Mutating an antibody Fv against a bacterial thioredoxin family protein

The target, a thioredoxin family protein from bacteria: MNKNKLRIELLLASPPTGKCQKLLNMVESIKDEVDRDVKLDVYFAGSSNTKTPSEGYKKAVRSKRIRIPASFVNGEKFSEKKIPKKEDFINKISQY

The starting Fv, with heavy chain (HC) and light chain (LC) each numbered sequentially: VH: QVQLVQSGAEVKKPGSSVKVSCKASGGTFSDYTISWVRQAPGQGLEWMGGISVYFDLANYAQKFQGRVTITADESSAYMELSSLRSEDTAVYYCATIYDSQNHPTIAYWGQGTLVTVSS VL: DIQMTQSPSTLSASVGDRVTITCRASQNIGNSLAWYQQKPGKAPNLLIYKASKLQTGVPSRFSGSGSGTEFTLTISSLQPDDLATYYCQQSFDIFTFGQGTKVEVK

Structure prediction before any mutation:
């Protein structure tokens, strides 16, 4: 009954650094591997866009303490500063 | 809808420094990332660096590391270039970054500031 | 930093000609490449992003191809309005521009 819809949000530097690119590449790979309907929204800090951030993303960014790069799964912060292992990211996704 | 207004043209002597300002309007300044791009007369574009205002996070091109400092206050970003040489004569632009379907692009350019370095 | 090399530096072509501009990266950048058009006295305009995706409002005679280290901008039938300088720009690790290609219309 769960539609397996997922939203992944990434907060990256603007322009992205190599660390940011590593996280983005990892998530793109995960999106291609999982049998889920994944919406990936990438936010380059301070860039104009037409996306509507999740409430959890907005709350985390408003605190001014979040460290880049950061990731969110269904509006819940999953990582910041350090790039998570791919297997840990996949395990987090399975909880939804 | 963001507008970027830069400080006026400057004439500088070799060895001195210049600080160009870039004021953003049409939104909350802390929400912007300001990039600095220069273009010498008849030459190409060079990205110098930029700052994410909210996070106070600056990055620089290797060519300018050590000579450029990019900062921001409540309403403006600043680019300071030191140890000026004649080859630093250029128009200096500030610009914001636009997200083109998860691809960062440079958009919304200021009017440019001509800096002339002559002895 | 990642170096971007464009060729040719200048080219002259007639209206209707197919024009090809190349851009080479000093390392693999995947598809993290954009093309800009700049007309004299104006700020650059985005043409292509993600190596091959056409920006909204850009004429369909413009196309981009390539990935990894080698990229191409093609104008299928050159028009007088295409008189400009064209720049590639990588976004894989910060930004770096190519040196530009000036296109003249005969």
């Amino acid at each position: 009954m769960n539609k397996n819809k997922l939203r992944i949000e990434l907060l990256l530097a603007s322009p992205p650094t190599g660390k940011c690119q590593k996280l983005l590449n990892m998530v793109e790979s995960i999106k291609d591997e999982v049998d889920r309907d994944v919406k990936l929204d990438v936010y380059f800090a301070g860039s104009s866009n037409t996306k509507t951030p999740s409430e959890g993303y907005k709350k985390a960014v408003r605190s001014k303490r979040i460290r880049i790069p950061a990731s969110f799964v269904n509006g819940e912060k999953f990582s910041e500063k350090k790039i998570p292992k791919k297997e840990d990211f996949i395990n987090k996704i399975s909880q939804y | 809808q963001v507008q970027l207004v830069q400080s006026g043209a400057e004439v500088k002597k070799p060895g001195s420094s210049v600080k160009v300002s870039c004021k953003a309007s049409g939104g909350t300044f802390s929400d912007y990332t300001i990039s600095w791009v220069r273009q010498a007369p008849g030459q190409g574009l060079e990205w110098m660096g930029g700052i994410s205002v909210y996070f106070d996070l600056a990055n620089y091109a290797q060519k300018f590391q050590g000579r450029v400092t990019i900062t921001a206050d409540e309403s403006s970003a600043y680019m300071e270039l030191s140890s000026l040489r004649s080859e630093d004569t250029a128009v200096y632009y500030c610009a914001t970054i636009y997200d083109s379907q998860n691809h960062p692009t440079i958009a919304y350019w200021g009017q440019g500031t001509l800096v002339t370095v002559s002895s | 930093d990642i170096q971007m090399t464009q060729s040719p530096s200048t080219l002259s072509a007639s209206v209707g000609d197919r024009v090809t501009i190349t851009c080479r990266a000093s390392q693999n950048i995947g598809n993290s490449l954009a093309w800009y058009q700049q007309k004299p006295g104006k700020a650059p305009n985005l043409l292509i992003y993600k190596a091959s995706k056409l920006q909204t409002g850009v004429p369909s005679r413009f196309s981009g191809s390539g990935s990894g280290t080698e990229f191409t901008l093609t104008i299928s039938s050159l028009q007088p309005d295409d008189l400009a300088t064209y720049y590639c720009q990588q976004s894989f690790d910060i930004f770096t521009f190519g040196q530009g290609t000036k296109v003249e219309v005969k």

Every structure and binding outcome here is a computed prediction, with no measurement behind it.

For the HC F55T plus LC D93G variant, which way does predicted binding move from the starting design?

Result: Sharply downward. In the starting design, HC Phe55 in CDR-H2 lies against target Ala45, Ile66 and Ile68, while LC Asp93 in CDR-L3 hydrogen bonds to the backbone of target Gly18. The variant has no reliable pose. Threonine probably covers less of that hydrophobic patch, and glycine has no side chain to offer, but either mutation could be responsible. The starting design remains the current lead.

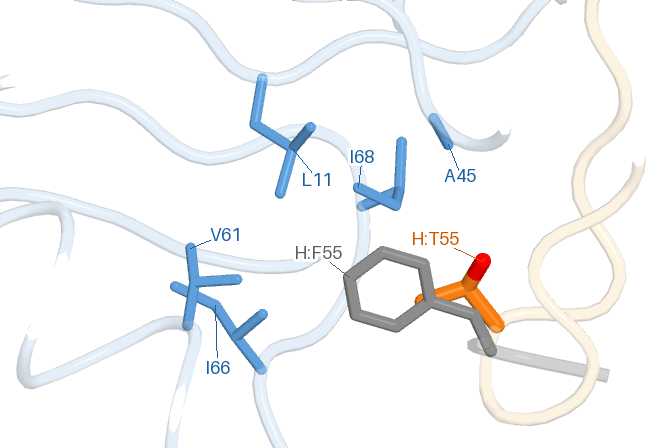
HC F55T near target Ala45, Ile66 and Ile68, with the old side chain gray, the new one orange and target residues blue. In every panel, a dashed line is a polar contact in that particular model; the text counts only contacts that most of the models share.

Would the LC F92T plus LC F95L variant be a stronger or a weaker candidate for binding?

Result: Much weaker, the prediction suggests. These CDR-L3 rings normally rest on the target, LC Phe92 against Gln21 and LC Phe95 against Pro15. With both replaced, the Fv cannot be placed with confidence. Flat aromatic faces may suit these surfaces better than smaller, branched side chains.

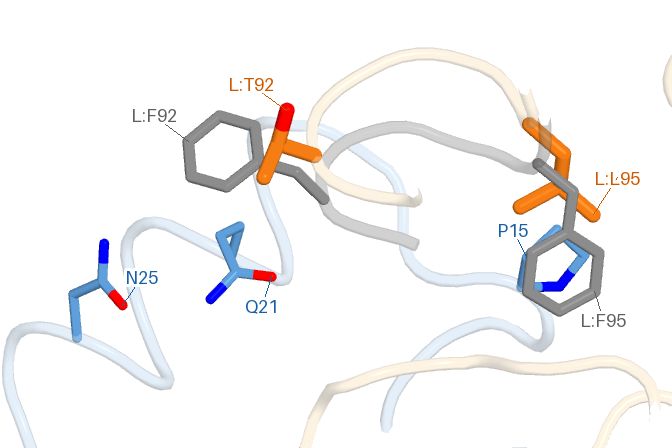
LC F92T and F95L, overlaid on the earlier pose, with target Pro15, Gln21 and Asn25.

Does the HC D99R plus HC P104Y variant enhance predicted binding?

Result: No, it greatly reduces it. In CDR-H3, HC Asp99 forms a salt bridge with target Lys51, touches target Phe44 and Asn49, and makes a backbone hydrogen bond with target Ser48. HC Pro104 sits against target Pro16 and Phe44. No dependable pose emerges after the change. Arginine would bring like charge toward the lysine and tyrosine adds bulk, so both are plausible causes.

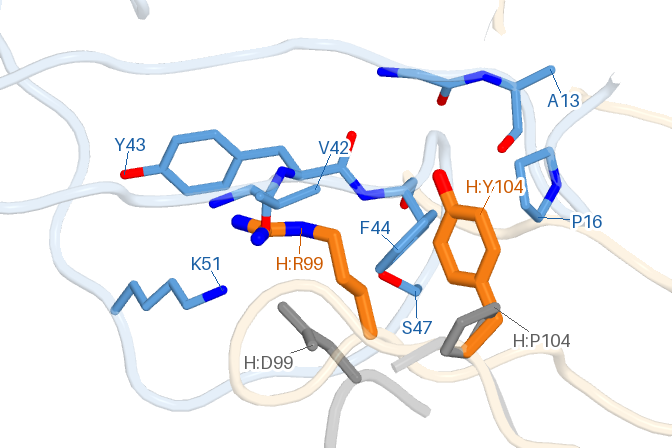
HC D99R and P104Y, overlaid on the earlier pose, with target Pro16, Phe44 and Lys51.

Verdict on LC D93G alone?

Result: Predicted to be severely detrimental. LC Asp93 lies against target Gly18 and bonds to its backbone, and with glycine in its place the binding mode becomes uncertain. A carboxylate is a good partner for an exposed backbone NH, and glycine may also loosen the loop. This mutation is enough to account for the earlier result with HC F55T, leaving that mutation's own effect unknown.

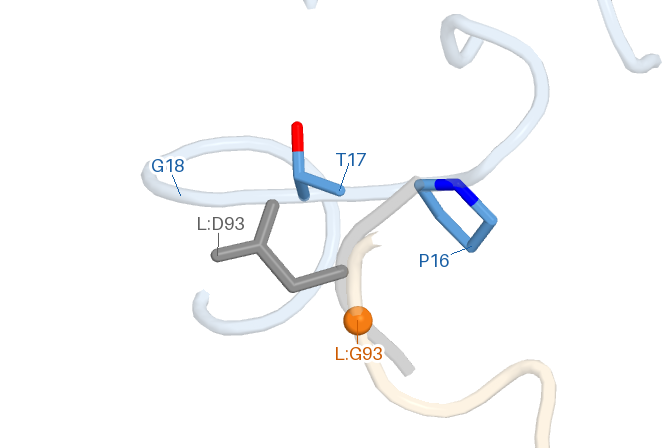
LC D93G beside target Pro16, Thr17 and Gly18.

What's the binding verdict on HC Y108W plus LC F92L?

Result: Unfavorable, with weaker binding expected. HC Tyr108 in CDR-H3 only grazes target Ser48, and tryptophan finds no lasting contact. LC Leu92 still meets target Gln21, as phenylalanine did. Elsewhere the fit shifts: HC Phe55 trades target Ile68 for Val61, and HC Ile97 leaves target Ser14, although new hydrogen bonds reach the target backbone. The contacts do not single out either mutation.

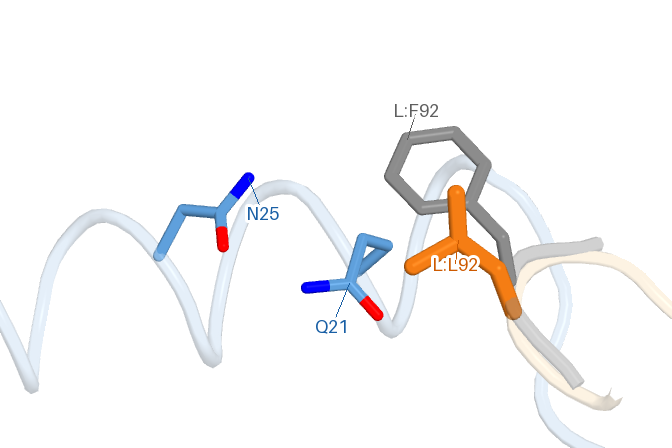
LC F92L beside target Gln21 and Asn25.

In which direction does the LC S91K plus LC F95A variant shift predicted binding?

Result: Steeply downward. LC Ser91 in CDR-L3 sits at the fringe of target Pro16 and Gln21, and LC Phe95 covers target Pro15. The variant yields no trustworthy complex. Alanine would leave the proline less covered, while a long, charged lysine may be hard to accommodate where serine was.

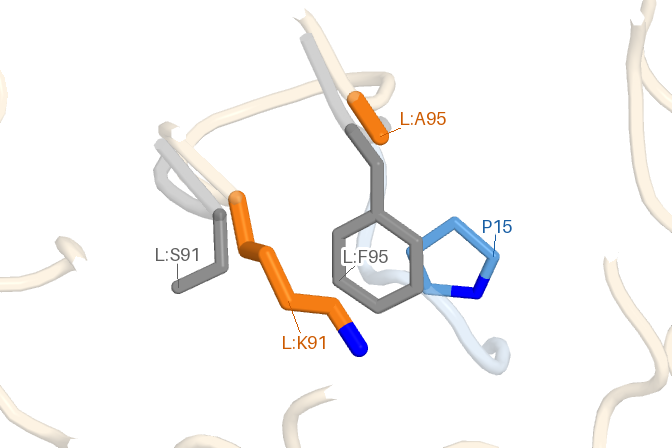
LC S91K and F95A, overlaid on the earlier pose, with target Pro15.

Is the HC Y54F plus LC F95Y variant a stronger or a weaker candidate?

Result: Weaker, as modelled. HC Tyr54 in CDR-H2 leans on target Val61 and Lys64 and hydrogen bonds to the backbone of target Val61 and Arg62. Phenylalanine keeps the packing but, lacking the hydroxyl, loses the bonding. LC Tyr95 still lies on target Pro15. The missing hydroxyl is a reasonable explanation, though the LC mutation and contact shifts around target Gly46 and Ser48 could contribute.

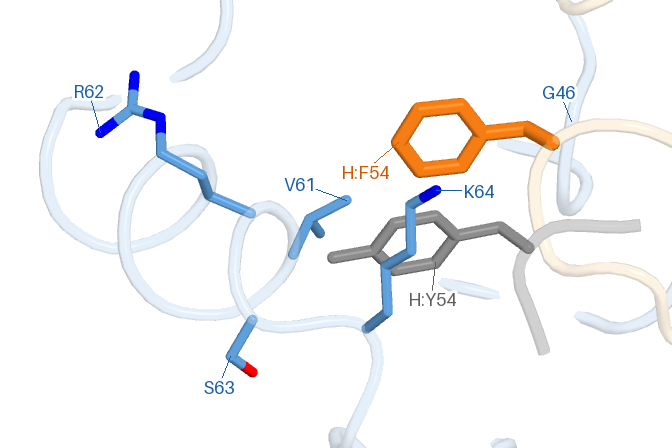
HC Y54F beside target Val61, Arg62 and Lys64.

Does HC H103L enhance binding?

Result: No, predicted binding is essentially unaltered. Histidine and leucine alike only brush target Phe44 from this CDR-H3 position. HC Leu57 gains contact with target Ile68, while HC residues 97 to 99 lose their hold on target Ser48. The position appears tolerant, probably because it is peripheral. The mutation is not kept, and the starting design is still the current lead.

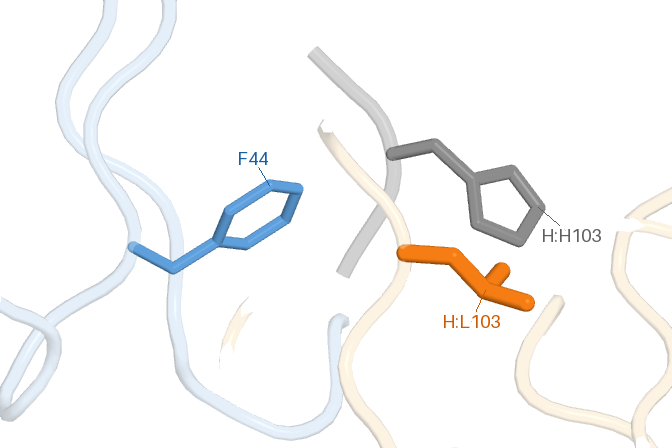
HC H103L beside target Phe44.

Verdict on HC T33Y plus HC P104F?

Result: Strongly detrimental in the prediction. HC Thr33 in CDR-H1 nestles against target Ser14 and Gly46 and hydrogen bonds with the backbone at target Ala45 and Gly46. HC Pro104 meets target Pro16 and Phe44. With large rings at both positions, the pose is no longer well defined. Such close approaches probably leave little spare room, though neither mutation is isolated here.

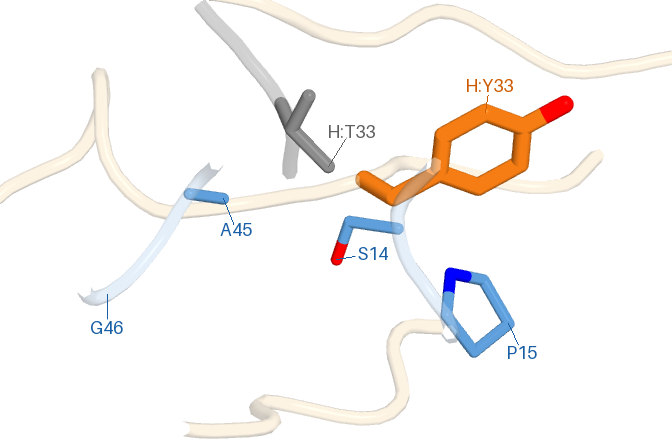
HC T33Y beside target Ser14, Pro15, Ala45 and Gly46.

What's the binding verdict on HC Y54L plus LC F95Y?

Result: Unfavorable, as computed binding weakens. HC Leu54 retains contact with target Lys64 but gives up the packing on target Val61 and tyrosine's bonds to the backbone. LC Tyr95 again stays on target Pro15. Both replacements for HC Tyr54 lack its hydroxyl, which suggests that the group matters. However, both come with LC F95Y, which could equally be the shared liability.

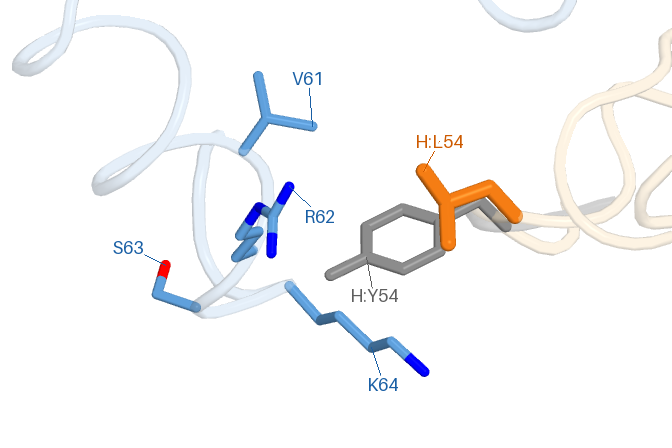
HC Y54L beside target Val61, Arg62 and Lys64.

For the HC Y32T plus HC N102F variant, which way does predicted binding go?

Result: Downward, by a wide margin. In CDR-H1, HC Thr32 makes a backbone hydrogen bond with target Gly46, which tyrosine scarcely reached. In CDR-H3, HC Asn102 had bonded to target Lys51 and the backbone of target Val42, whereas phenylalanine merely skims target Phe44. HC Thr33 and Ile97 also slip off target Ser14. Losing the amide's polar contacts plausibly outweighs the new bond.

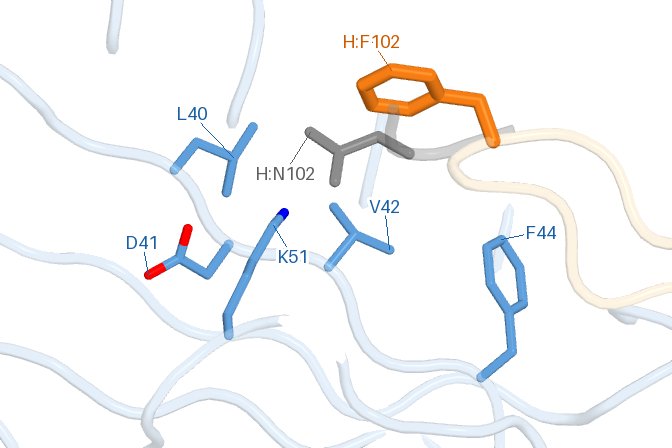
HC N102F near target Val42, Phe44 and Lys51.

Would LC F92Y make a stronger or a weaker candidate?

Result: Stronger, the prediction indicates. The ring still rests on target Gln21, and tyrosine adds a hydrogen bond to target Asn25. A hydroxyl on the retained ring seems well matched to this polar helix face. HC Leu57 also picks up target Ile68 while CDR-H3 releases target Ser48, but the same shifts accompanied HC H103L without benefit, pointing to the new bond as the likely gain. This variant becomes the current lead.

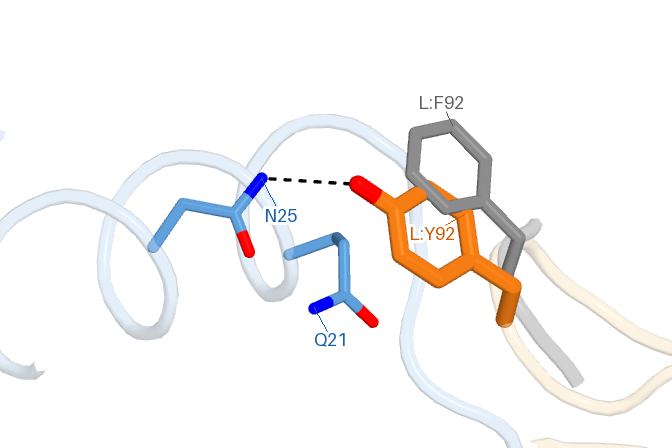
LC F92Y beside target Gln21 and Asn25.

Does HC Y98K plus LC Y92A enhance predicted binding over the current lead?

Result: No, it reduces it drastically. HC Tyr98 in CDR-H3 now has only glancing contact with target Ser47 and Ser48, while LC Tyr92 engages target Gln21 and Asn25. The variant has no convincing placement. Removing both ring and hydroxyl at LC position 92 is the more evident cost, but the added lysine may also be unwelcome on this lysine-rich target.

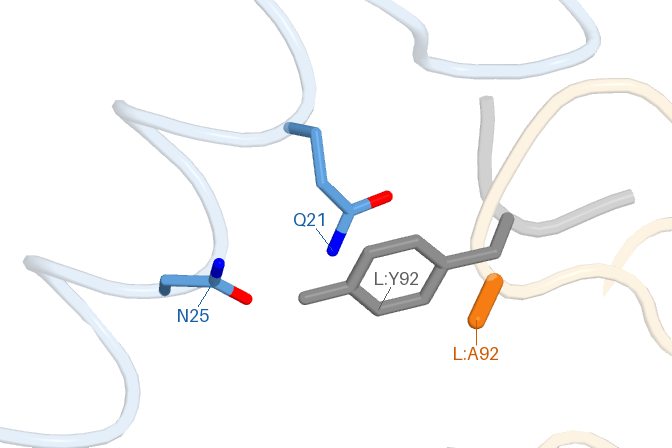
LC Y92A beside target Gln21 and Asn25.

Verdict on HC L57V plus HC N102W?

Result: Expected to be highly detrimental. In the current lead, HC Leu57 in CDR-H2 touches target Ile68, and HC Asn102 hydrogen bonds to target Lys51. The mutated Fv settles into no reliable orientation. Valine may fall short of the isoleucine, and tryptophan cannot accept a hydrogen bond as the amide does. Both aromatic replacements for HC Asn102 fare badly, though each has a partner mutation.

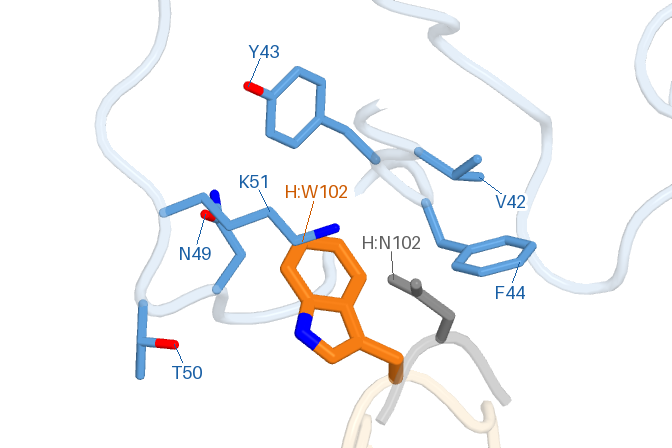
HC N102W near target Val42, Phe44 and Lys51.

What's the binding verdict on HC P104Y alone?

Result: Very unfavorable, with far weaker binding predicted. Proline contacts target Phe44 in the current lead. Tyrosine spreads across target Ser14, Pro15, Pro16 and Phe44 and hydrogen bonds to Ser14. Yet HC Leu57 loses target Ile68, HC Ile97 loses target Ser14, and LC Tyr92 loses its bond to target Asn25. The larger ring seems to disturb the wider fit, and proline may also help shape CDR-H3. That reading suits the earlier variants with an aromatic here too.

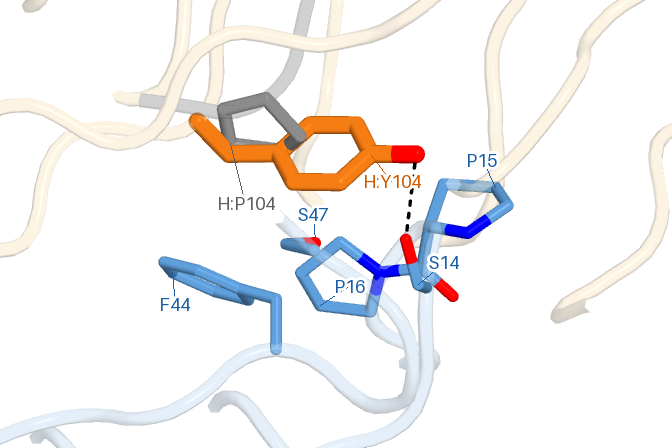
HC P104Y among target Ser14, Pro15, Pro16 and Phe44.

In which direction does HC Y32L plus LC I94L move predicted binding?

Result: Upward. HC Leu32, like tyrosine, hardly reaches target Gly46. LC Leu94 in CDR-L3 keeps isoleucine's backbone hydrogen bond with target Pro16 and adds packing against target Pro15 and Thr17. Branching farther from the backbone may let leucine follow this loop more closely, although the pairing prevents assigning it the credit. Both mutations join LC F92Y in the current lead.

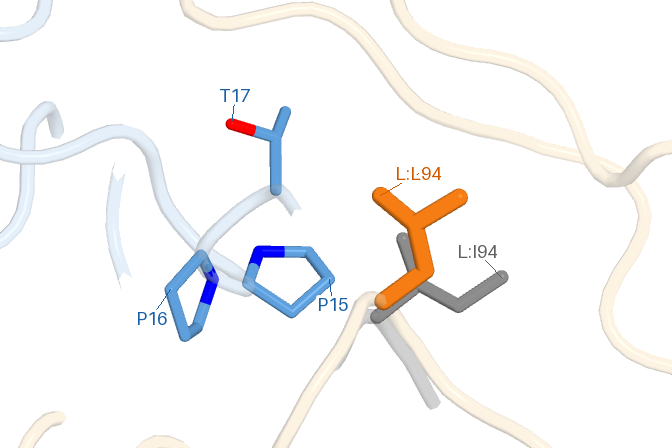
LC I94L beside target Pro15, Pro16 and Thr17.

Would HC L32P plus HC D99G be a stronger or a weaker candidate?

Result: Weaker, by prediction. HC Leu32 lightly touches target Gly46 and HC Asp99 lies against target Phe44, but neither replacement keeps a steady contact. HC Tyr54 also loses its bond to the backbone of target Arg62, and HC Asn102 its bond to target Lys51. Proline restricts a backbone and glycine frees it, so altered loop shapes may explain these more distant losses.

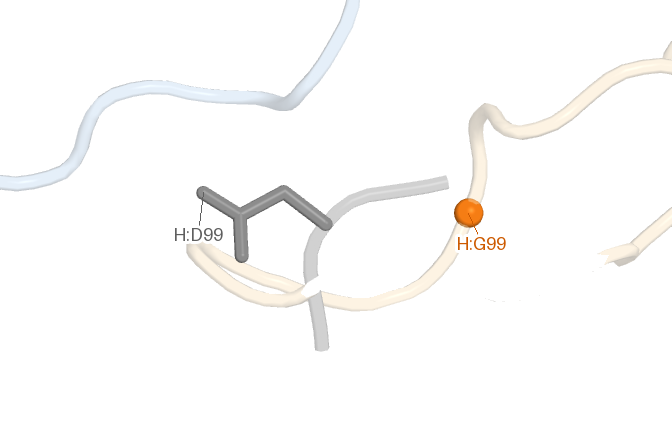
HC D99G, with the old binder overlaid on the new pose and no target residue near enough to draw.

Does HC I97V plus HC Y98Q enhance predicted binding?

Result: Yes, it does. In CDR-H3, HC Val97 preserves isoleucine's contact with target Ser14. HC Gln98 just reaches target Ser47, where tyrosine skirted Ser47 and Ser48. HC Pro104 gains contact with target Pro15 and Pro16, while LC Leu94 lets go of Pro15. The smaller side chains may allow CDR-H3 to settle closer, but their separate effects are unknown. Both are carried forward.

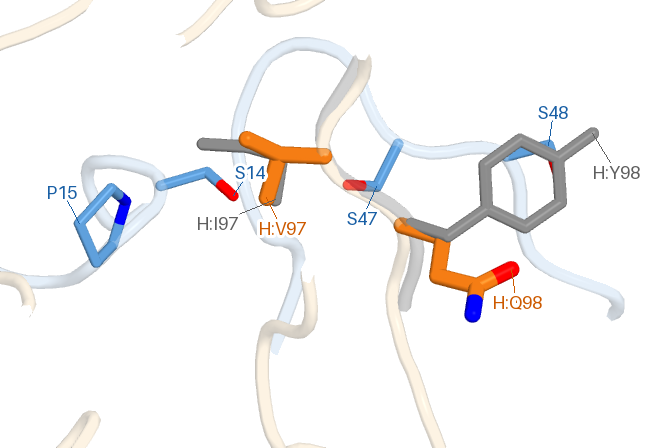
HC I97V and Y98Q near target Ser14, Pro15, Ser47 and Ser48.

Which design is best overall?

This last variant, carrying HC Y32L, I97V and Y98Q with LC F92Y and I94L. It is predicted to bind far better than the starting design, and its interface is modelled with confidence.

The final sequence: VH: QVQLVQSGAEVKKPGSSVKVSCKASGGTFSDLTISWVRQAPGQGLEWMGGISVYFDLANYAQKFQGRVTITADESSAYMELSSLRSEDTAVYYCATVQDSQNHPTIAYWGQGTLVTVSS VL: DIQMTQSPSTLSASVGDRVTITCRASQNIGNSLAWYQQKPGKAPNLLIYKASKLQTGVPSRFSGSGSGTEFTLTISSLQPDDLATYYCQQSYDLFTFGQGTKVEVK

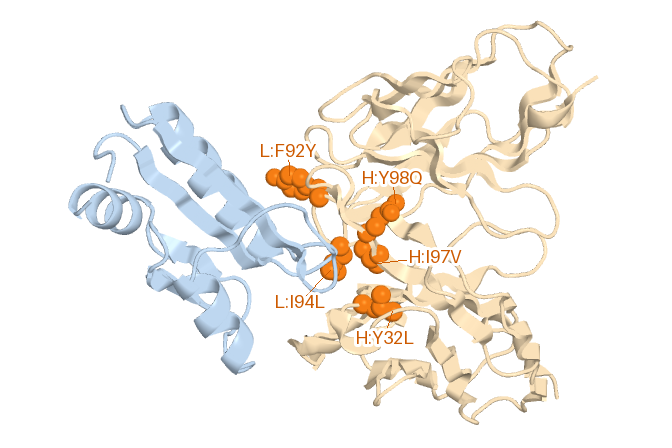
The whole final complex, with the target pale blue, the binder pale orange and side chains that differ from the start as orange spheres.

What does this target want from a binder?

The predictions favor a close fit around the target loop from Ser14 to Pro16, supplied by compact HC Thr33, Val97 and Pro104 and the rings of HC Trp47 and LC Phe95. LC Leu94 continues along that loop to target Thr17. Hydrophobic HC Phe55 and Leu57 cover the patch formed by target Leu11, Ala45 and Ile68.

They also favor well-placed polar groups: LC Tyr92 for target Gln21 and Asn25, LC Asp93 for the backbone of target Gly18, HC Tyr54 for that of target Val61, and HC Asn102 for target Lys51, with HC Asp99 nearby against target Phe44.

The clearest things to avoid are glycine at LC position 93 and tyrosine at HC position 104, each very costly alone in the predictions. Paired mutations argue more tentatively against aromatics at HC positions 33 and 102, against replacing HC Tyr54 or Asp99, and against removing the rings at LC positions 92 and 95. Modest changes that preserve the surrounding fit are favored over bulk that adds local contacts at its expense.